The target is a bacterial lysine-specific metallo-endopeptidase domain-containing protein.

Target sequence: MPFQFNIGDHVSPQAGFVEFSAPQHDQLKWCRSKLFKMVAGNLSCDDYFRSLPNSRTLTDLINDSSIWVNYGPGIATPFYGKTYSASGEIGIADSAFRMGRWTVLATIIHELAHVNGAPGRGGDTRAEEAVYHCGLGTSDAYYGLDEVPGTPCYPEYGD

Starting minibinder: SIVDEMFEDLKQTLKRMRKTFAKNIQEMKANGFSEEELKEFRKYARKVMKGVAKAMLKDIEKEMQ

Predicted structure:
Amino acid sequence: MPFQFNIGDHVSPQAGFVEFSAPQHDQLKWCRSKLFKMVAGNLSCDDYFRSLPNSRTLTDLINDSSIWVNYGPGIATPFYGKTYSASGEIGIADSAFRMGRWTVLATIIHELAHVNGAPGRGGDTRAEEAVYHCGLGTSDAYYGLDEVPGTPCYPEYGD
Amino acid sequence: SIVDEMFEDLKQTLKRMRKTFAKNIQEMKANGFSEEELKEFRKYARKVMKGVAKAMLKDIEKEMQ
């Protein structure tokens, strides 16, 4: 069973994480479809995820139904998402949806790296490296890129 | 100067990013992504490159101060 989207069938333990709207859910369904296509064809993505502290592949994570993706309307710009690693709860910001479905996809990959043990502190690049190895980012990550619009790098929010 | 070196780094970073995304587009084609999806990806990639360039220019401005 794949990882799940909160469409009103989940009460997140994380304050401010709520259900997606129907248009948001449509974008997320596209994202999940592309994640499965990407892991089937991109071996470096799974290899990189395996190197993260919790040692799971992206394939393993997208097939983990205990992971919930929620709408996080309180996630402030310039951030696109937030992860509570202990609970496996991911929030996606309104700003990611406004940028487009490729940004939402990159955000999901970034936040799954945090579920897989990538540190949430500013200055750590491992979640951005995950996005790069999955083909949506750059290996030339610049320190502080977390503040740059259109980059799916998210510093921890309360970690 | 340090500022001249930072501008050169910006140029080389943008060049590497363009090459990386061009390679990724070829892999996406091989994996069956549609031309319309790839067109959207190019817009996404441009936004990423613009964001990196903006961050690097901000650092250059600080050094010129």

Every structure and change in binding here is a computational prediction, not an experimental observation.

## Design 1: positions 13 and 21

We begin in the binder's first helix with p.Thr13Lys/p.Phe21Asn. Thr13 rests against the target's Asp140, and Phe21 against its Gly137. Predicted binding is much weaker, so the starting design remains the parent, the one we build on. The variant has no reliable placement, leaving no contacts to explain the loss.

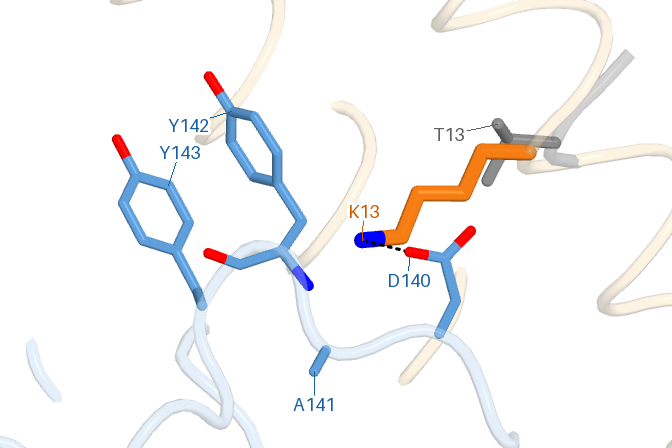
The p.Thr13Lys swap, with the old side chain gray, the new one orange, and target Asp140, Ala141, Tyr142 and Tyr143 blue. Each close-up shows one of several predicted models, with close polar atoms joined by dashes; the text follows the consensus of the predictions, so the two can differ.

## Design 2: positions 24 and 48

Next comes p.Asn24Gln/p.Val48Asn. Asn24 hydrogen-bonds to the backbone of target Gly135, while Val48, in the binder's second helix, has no consistent partner on the target. Predicted affinity falls, and we keep the parent. The pose is uncertain, and this pair alone cannot tell us which swap is responsible.

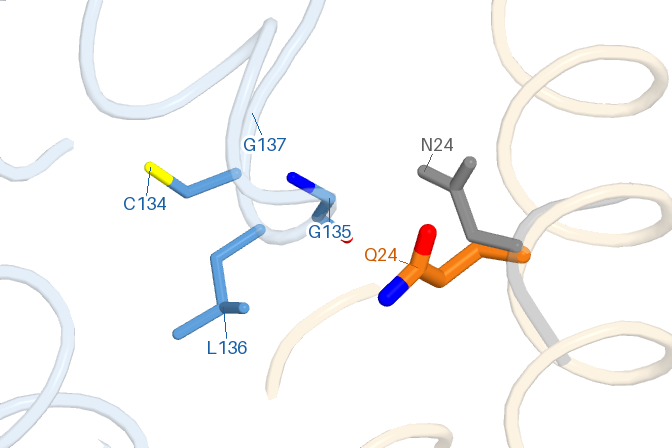
The p.Asn24Gln swap, overlaid on the parent's pose, beside target Cys134 through Gly137.

## Design 3: position 28

Now take p.Met28Leu, where a first-helix methionine lies against target Trp102. The swap is expected to enhance affinity, and this design becomes the parent. Leucine touches the same tryptophan. Being less flexible, it may give up less freedom when it settles against the ring.

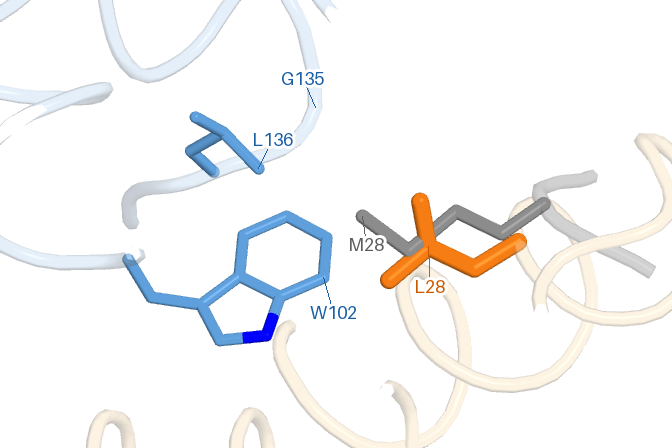
The p.Met28Leu swap with target Trp102, Gly135 and Leu136.

## Design 4: positions 21 and 24

With p.Phe21Leu/p.Asn24Leu, we replace the ring on target Gly137 and the amide bonded to target Gly135. Predicted affinity falls sharply, and neither swap is kept. No dependable pose emerges. Leucine's side chain cannot hydrogen-bond to the target's backbone as Asn24 does, which plausibly contributes.

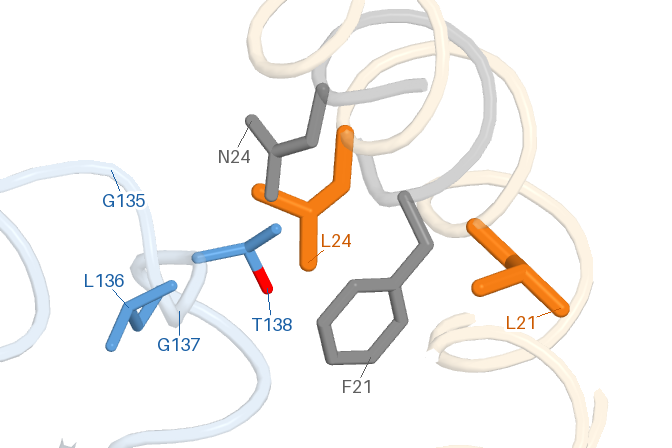
Both swaps of p.Phe21Leu/p.Asn24Leu beside target Gly135 through Thr138.

## Design 5: position 24

Here p.Asn24Gln comes alone, lengthening the side chain that bonds to target Gly135. Predicted binding is stronger, and Gln24 joins Leu28 in the parent.

Glutamine lies against target Gly135 and Leu136 and hydrogen-bonds to the backbones of Leu136 and Gly137. Binder Tyr44 also moves its hydrogen bond from Leu136 to Gly137. The extra methylene probably lets the amide engage more of this loop. That casts suspicion on p.Val48Asn in design 2, although the parent there differs.

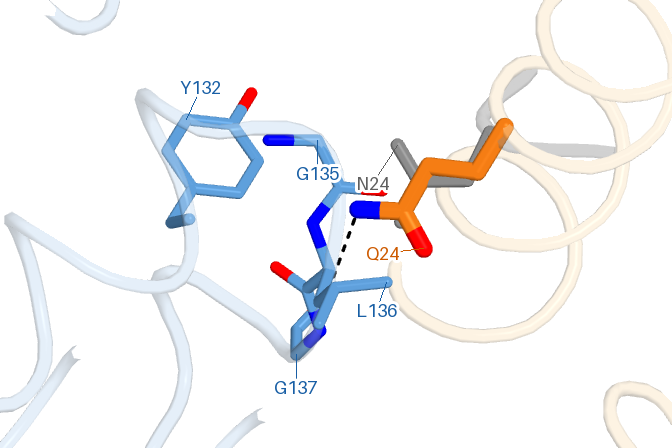
The p.Asn24Gln swap among target Tyr132, Gly135, Leu136 and Gly137.

## Design 6: positions 24 and 50

Consider p.Gln24Leu/p.Lys50Phe. Gln24 holds those backbone bonds, and Lys50, in the second helix, touches target Tyr157. The pair is expected to reduce affinity greatly, so the parent stays.

Leu24 still touches target Gly135 but makes no hydrogen bonds, and Phe50 finds no lasting contact. Binder Phe33 also loses target Met38. The missing amide is a likely cause, though both swaps may contribute.

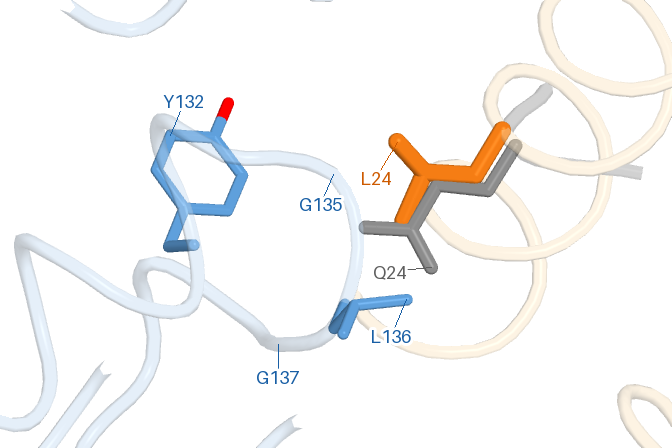
The p.Gln24Leu swap near target Tyr132 and Gly135 through Gly137.

## Design 7: position 59

Near the end of the second helix, p.Asp59Tyr replaces an aspartate that hydrogen-bonds to target Tyr142 and Tyr143. Predicted affinity is about the same, and we retain Asp59. The pose shifts, Tyr59 has no regular partner, and binder Ala55 and Met56 leave Tyr142. These contacts seem to add little.

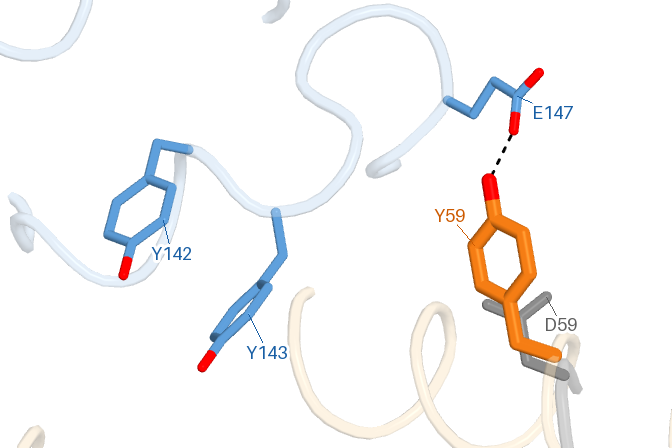
The p.Asp59Tyr swap with target Tyr142, Tyr143 and Glu147.

## Design 8: position 21

In p.Phe21His, a smaller, more polar ring replaces the one on target Gly137. Predicted binding hardly changes, and the parent stands. Histidine only grazes Gly137, while binder Val48 picks up target Thr138. Close packing at position 21 may be optional.

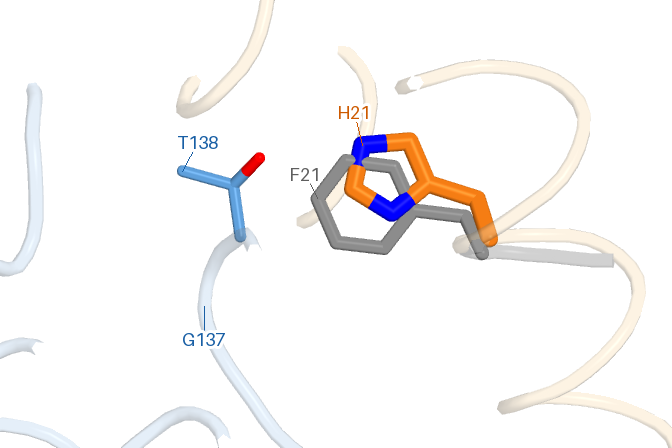
The p.Phe21His swap beside target Gly137 and Thr138.

## Design 9: position 41

The swap p.Phe41Val shrinks a second-helix residue that sits against target Trp102 and Leu136. Predicted binding is far weaker, so Phe41 stays.

The binder shifts, leaving valine just brushing target Thr77 and Pro78, and binder Tyr44 loses its bond to target Gly137. Valine is probably too short to fill the hydrophobic space that helps seat this helix.

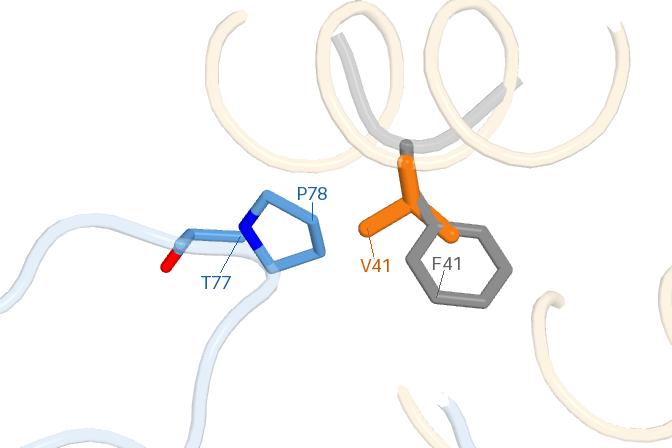
The p.Phe41Val swap near target Thr77 and Pro78, with the parent overlaid on the new pose.

## Design 10: positions 31 and 47

We change both helices with p.Asn31Leu/p.Lys47Asn. Asn31 hydrogen-bonds through its backbone to target Lys37, while Lys47 touches and hydrogen-bonds to target Met99 and Tyr157. Predicted affinity rises, and both swaps pass into the parent.

Leu31 keeps the backbone bond and adds contact with target Met38, which binder Leu28 now reaches too. Asn47 retains only the packing against Met99. A larger hydrophobic patch around Met38 could explain the gain, but neither swap is tested alone.

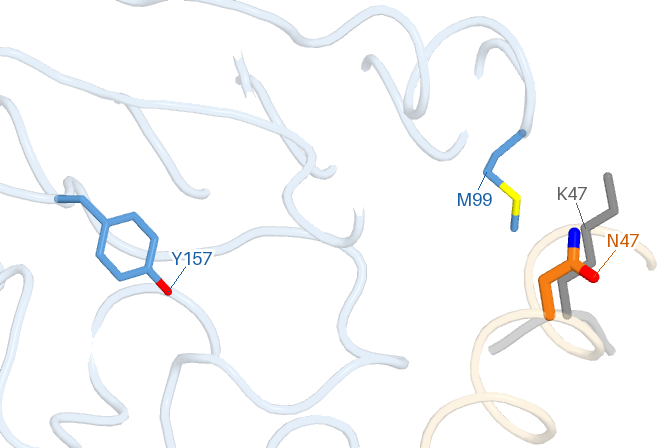
The p.Lys47Asn swap with target Met99 and Tyr157.

## Design 11: position 52

Next, p.Val52Ile adds a carbon to a second-helix residue touching target Ala141. Predicted affinity holds roughly level, and we keep valine. In a shifted pose, isoleucine meets target Val148 and binder Lys58 forms a salt bridge with target Glu147, while binder Met56 loses target Tyr143. Gains and losses may cancel.

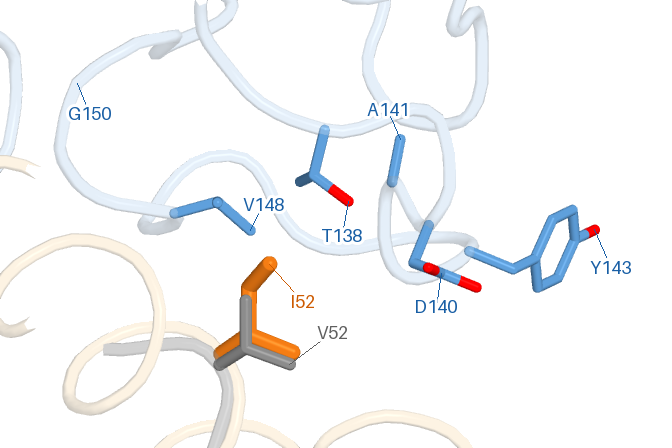
The p.Val52Ile swap amid target residues including Ala141, Tyr143 and Val148.

## Design 12: positions 37 and 59

Now look at p.Glu37Trp/p.Asp59Phe. Glu37, early in the second helix, hydrogen-bonds to target Trp30, forms a salt bridge with target Lys34, and bonds through its backbone to target Trp102. In this parent, Asp59 bonds to target Tyr143.

Predicted affinity falls steeply, and the pair is dropped. The binder cannot be placed with confidence. Since position 59 has already tolerated an aromatic ring, replacing Glu37 is the likelier cause.

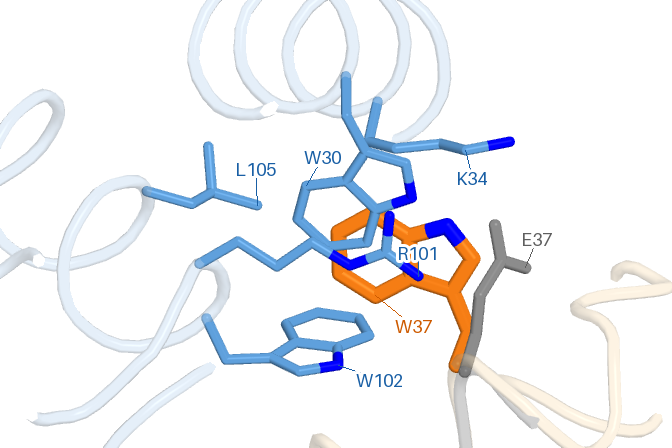
The p.Glu37Trp swap, overlaid on the parent's pose, near target Trp30, Lys34 and Trp102.

## Design 13: positions 41 and 59

With p.Phe41Trp/p.Asp59Ser, we enlarge the ring against target Trp102 and Leu136 and shorten the residue bonded to target Tyr143. Predicted binding is essentially unchanged, so the parent remains.

Trp41 keeps the Trp102 contact, binder Tyr44 now covers Leu136, and Ser59 has no stable partner. A large aromatic at position 41 apparently preserves packing that valine cannot.

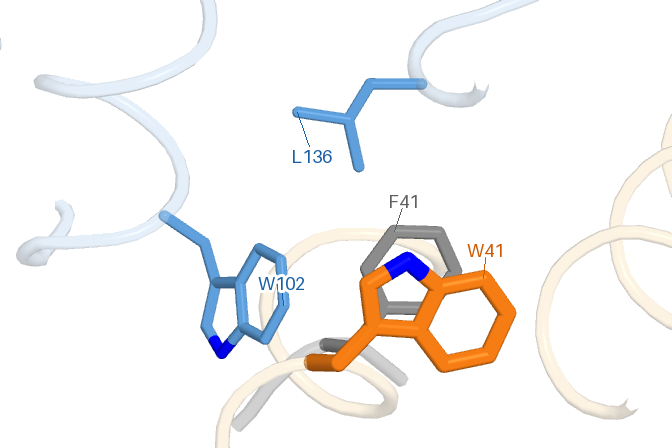
The p.Phe41Trp swap beside target Trp102 and Leu136.

## Design 14: position 28

In p.Leu28Tyr, we replace the leucine touching target Met38 and Trp102. Little change in affinity is expected, and leucine is retained. Tyrosine keeps Trp102 and trades Met38 for a hydrogen bond to the backbone of target Gly135. Binder Gln24 and Leu31 lose their bonds to target Leu136 and Lys37, respectively, perhaps offsetting the new one.

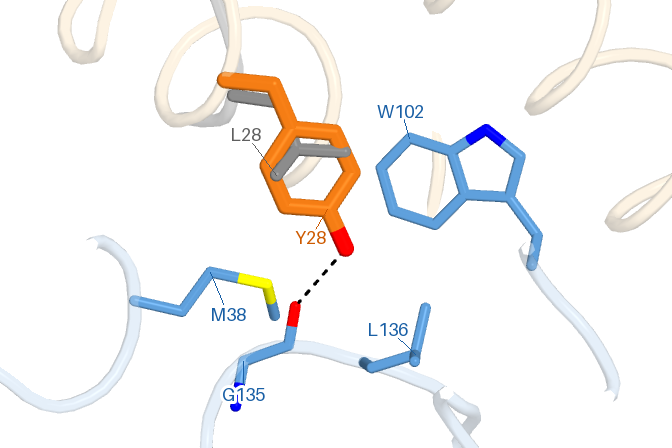
The p.Leu28Tyr swap among target Met38, Trp102, Gly135 and Leu136.

## Design 15: positions 37 and 59

The pair p.Glu37Tyr/p.Asp59Leu replaces the glutamate engaging target Trp30, Lys34 and Trp102, along with the aspartate on target Tyr143. This is expected to reduce affinity substantially, and we stay with the parent. There is no trustworthy pose to inspect. A neutral tyrosine cannot reproduce the salt bridge, so position 37 is again the suspect.

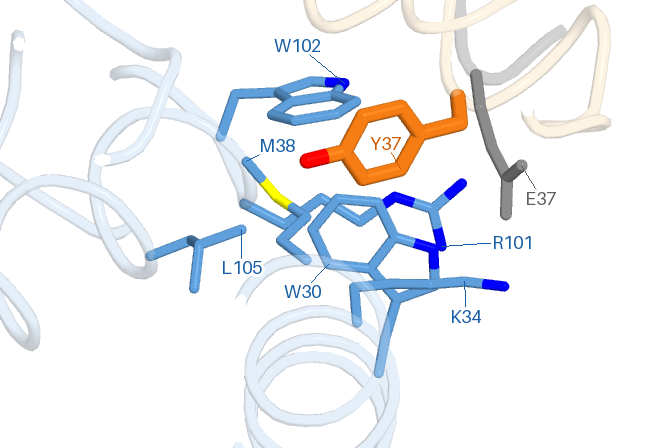
The p.Glu37Tyr swap, overlaid on the parent's pose, near target Trp30, Lys34, Met38 and Trp102.

## Design 16: position 40

In the second helix, p.Glu40Leu replaces a glutamate that forms a salt bridge with target Arg101. Predicted affinity barely moves, and Glu40 stays. Leucine rests against the arginine instead. That packing may compensate, or competition from water may make the salt bridge worth little.

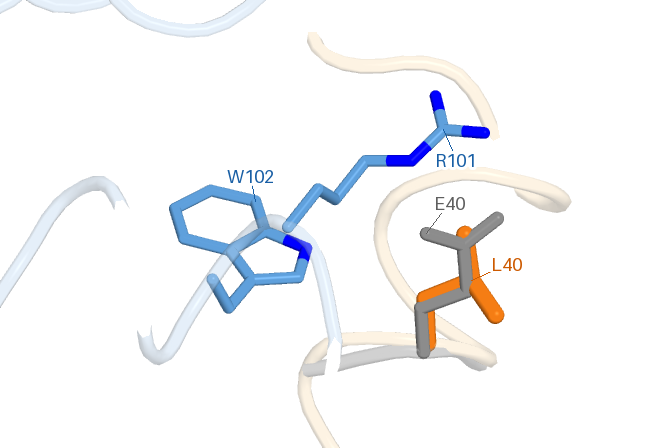
The p.Glu40Leu swap with target Arg101 and Trp102.

## Design 17: position 21

With p.Phe21Ala, we remove the ring that now touches target Gly137 and Thr138. Predicted binding is comparable, and the parent is kept. Alanine makes no persistent contact, but binder Tyr44 gains target Leu136 and binder Val48 gains target Thr138, possibly compensating. The ring looks dispensable here, so its loss alone may not explain designs 1 and 4.

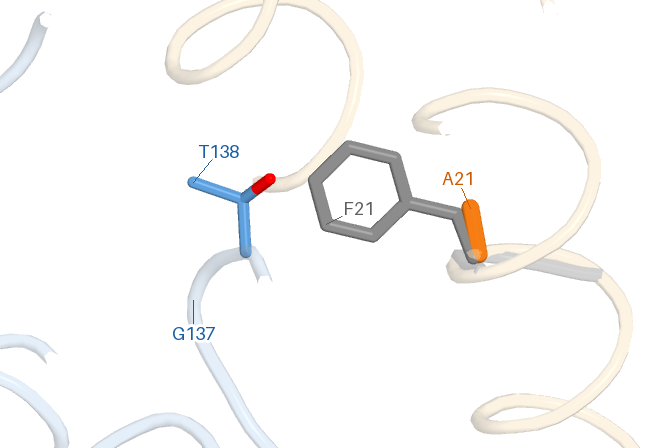
The p.Phe21Ala swap beside target Gly137 and Thr138.

## Design 18: positions 40 and 44

Take p.Glu40Tyr/p.Tyr44Trp. Glu40 pairs with target Arg101, while Tyr44 lies against target Trp102, Thr103 and Ala106 and bonds to the backbone of Gly137. Predicted binding is weaker, and neither swap carries forward.

Tyr40 touches target Asp159. Trp44 hydrogen-bonds to Thr103 and reaches target Leu136, but gives up Ala106 and the Gly137 bond. Binder Gln24, Leu28 and Phe33 lose contacts too. The bulkier ring may unsettle its neighbors, though we cannot separate the swaps.

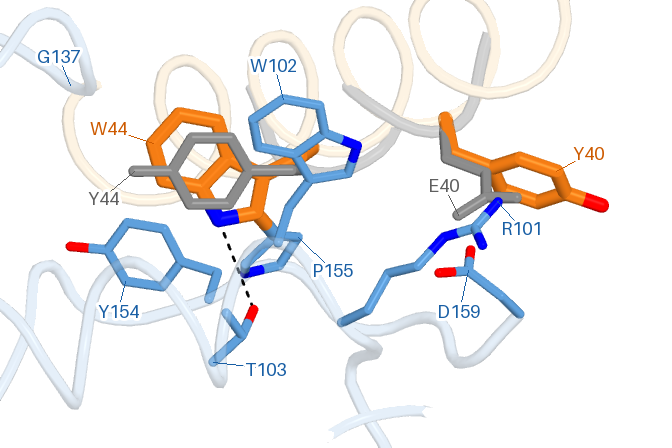
Both swaps of p.Glu40Tyr/p.Tyr44Trp amid target residues including Arg101, Trp102, Thr103, Gly137 and Asp159.

## What the target wants

The best overall is design 10, carrying p.Asn24Gln/p.Met28Leu/p.Asn31Leu/p.Lys47Asn. Its predicted binding is much stronger than that of the start, and its interface is modelled with confidence.

Final minibinder: SIVDEMFEDLKQTLKRMRKTFAKQIQELKALGFSEEELKEFRKYARNVMKGVAKAMLKDIEKEMQ

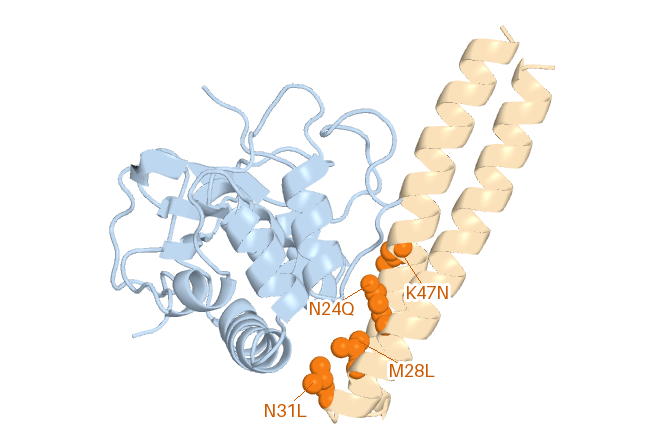
The whole final complex, with the target pale blue, the binder pale orange, and side chains that differ from the start as orange spheres.

The predictions favor a hydrophobic cluster around the target's Trp102, Met38 and Leu136. The binder supplies Leu28, Leu31, Phe33, Tyr44 and a large aromatic at position 41, either phenylalanine or tryptophan. Tyrosine also serves at 28, and the support for Leu31 comes only together with Asn47.

Beside that cluster, they favor well-placed polar groups. Binder Gln24 and Tyr44 bond to the backbone of the target's Gly135 to Gly137 loop, and binder Glu37 meets target Trp30 and Lys34. Binder positions 21, 40, 52 and 59 are more forgiving, each accepting a swap with little predicted change.

Finally, the predictions argue against shrinking binder position 41 to valine. Less directly, because these swaps come in pairs, they discourage leucine at 24, aromatics at 37, lysine at 13, tryptophan at 44 and asparagine at 48.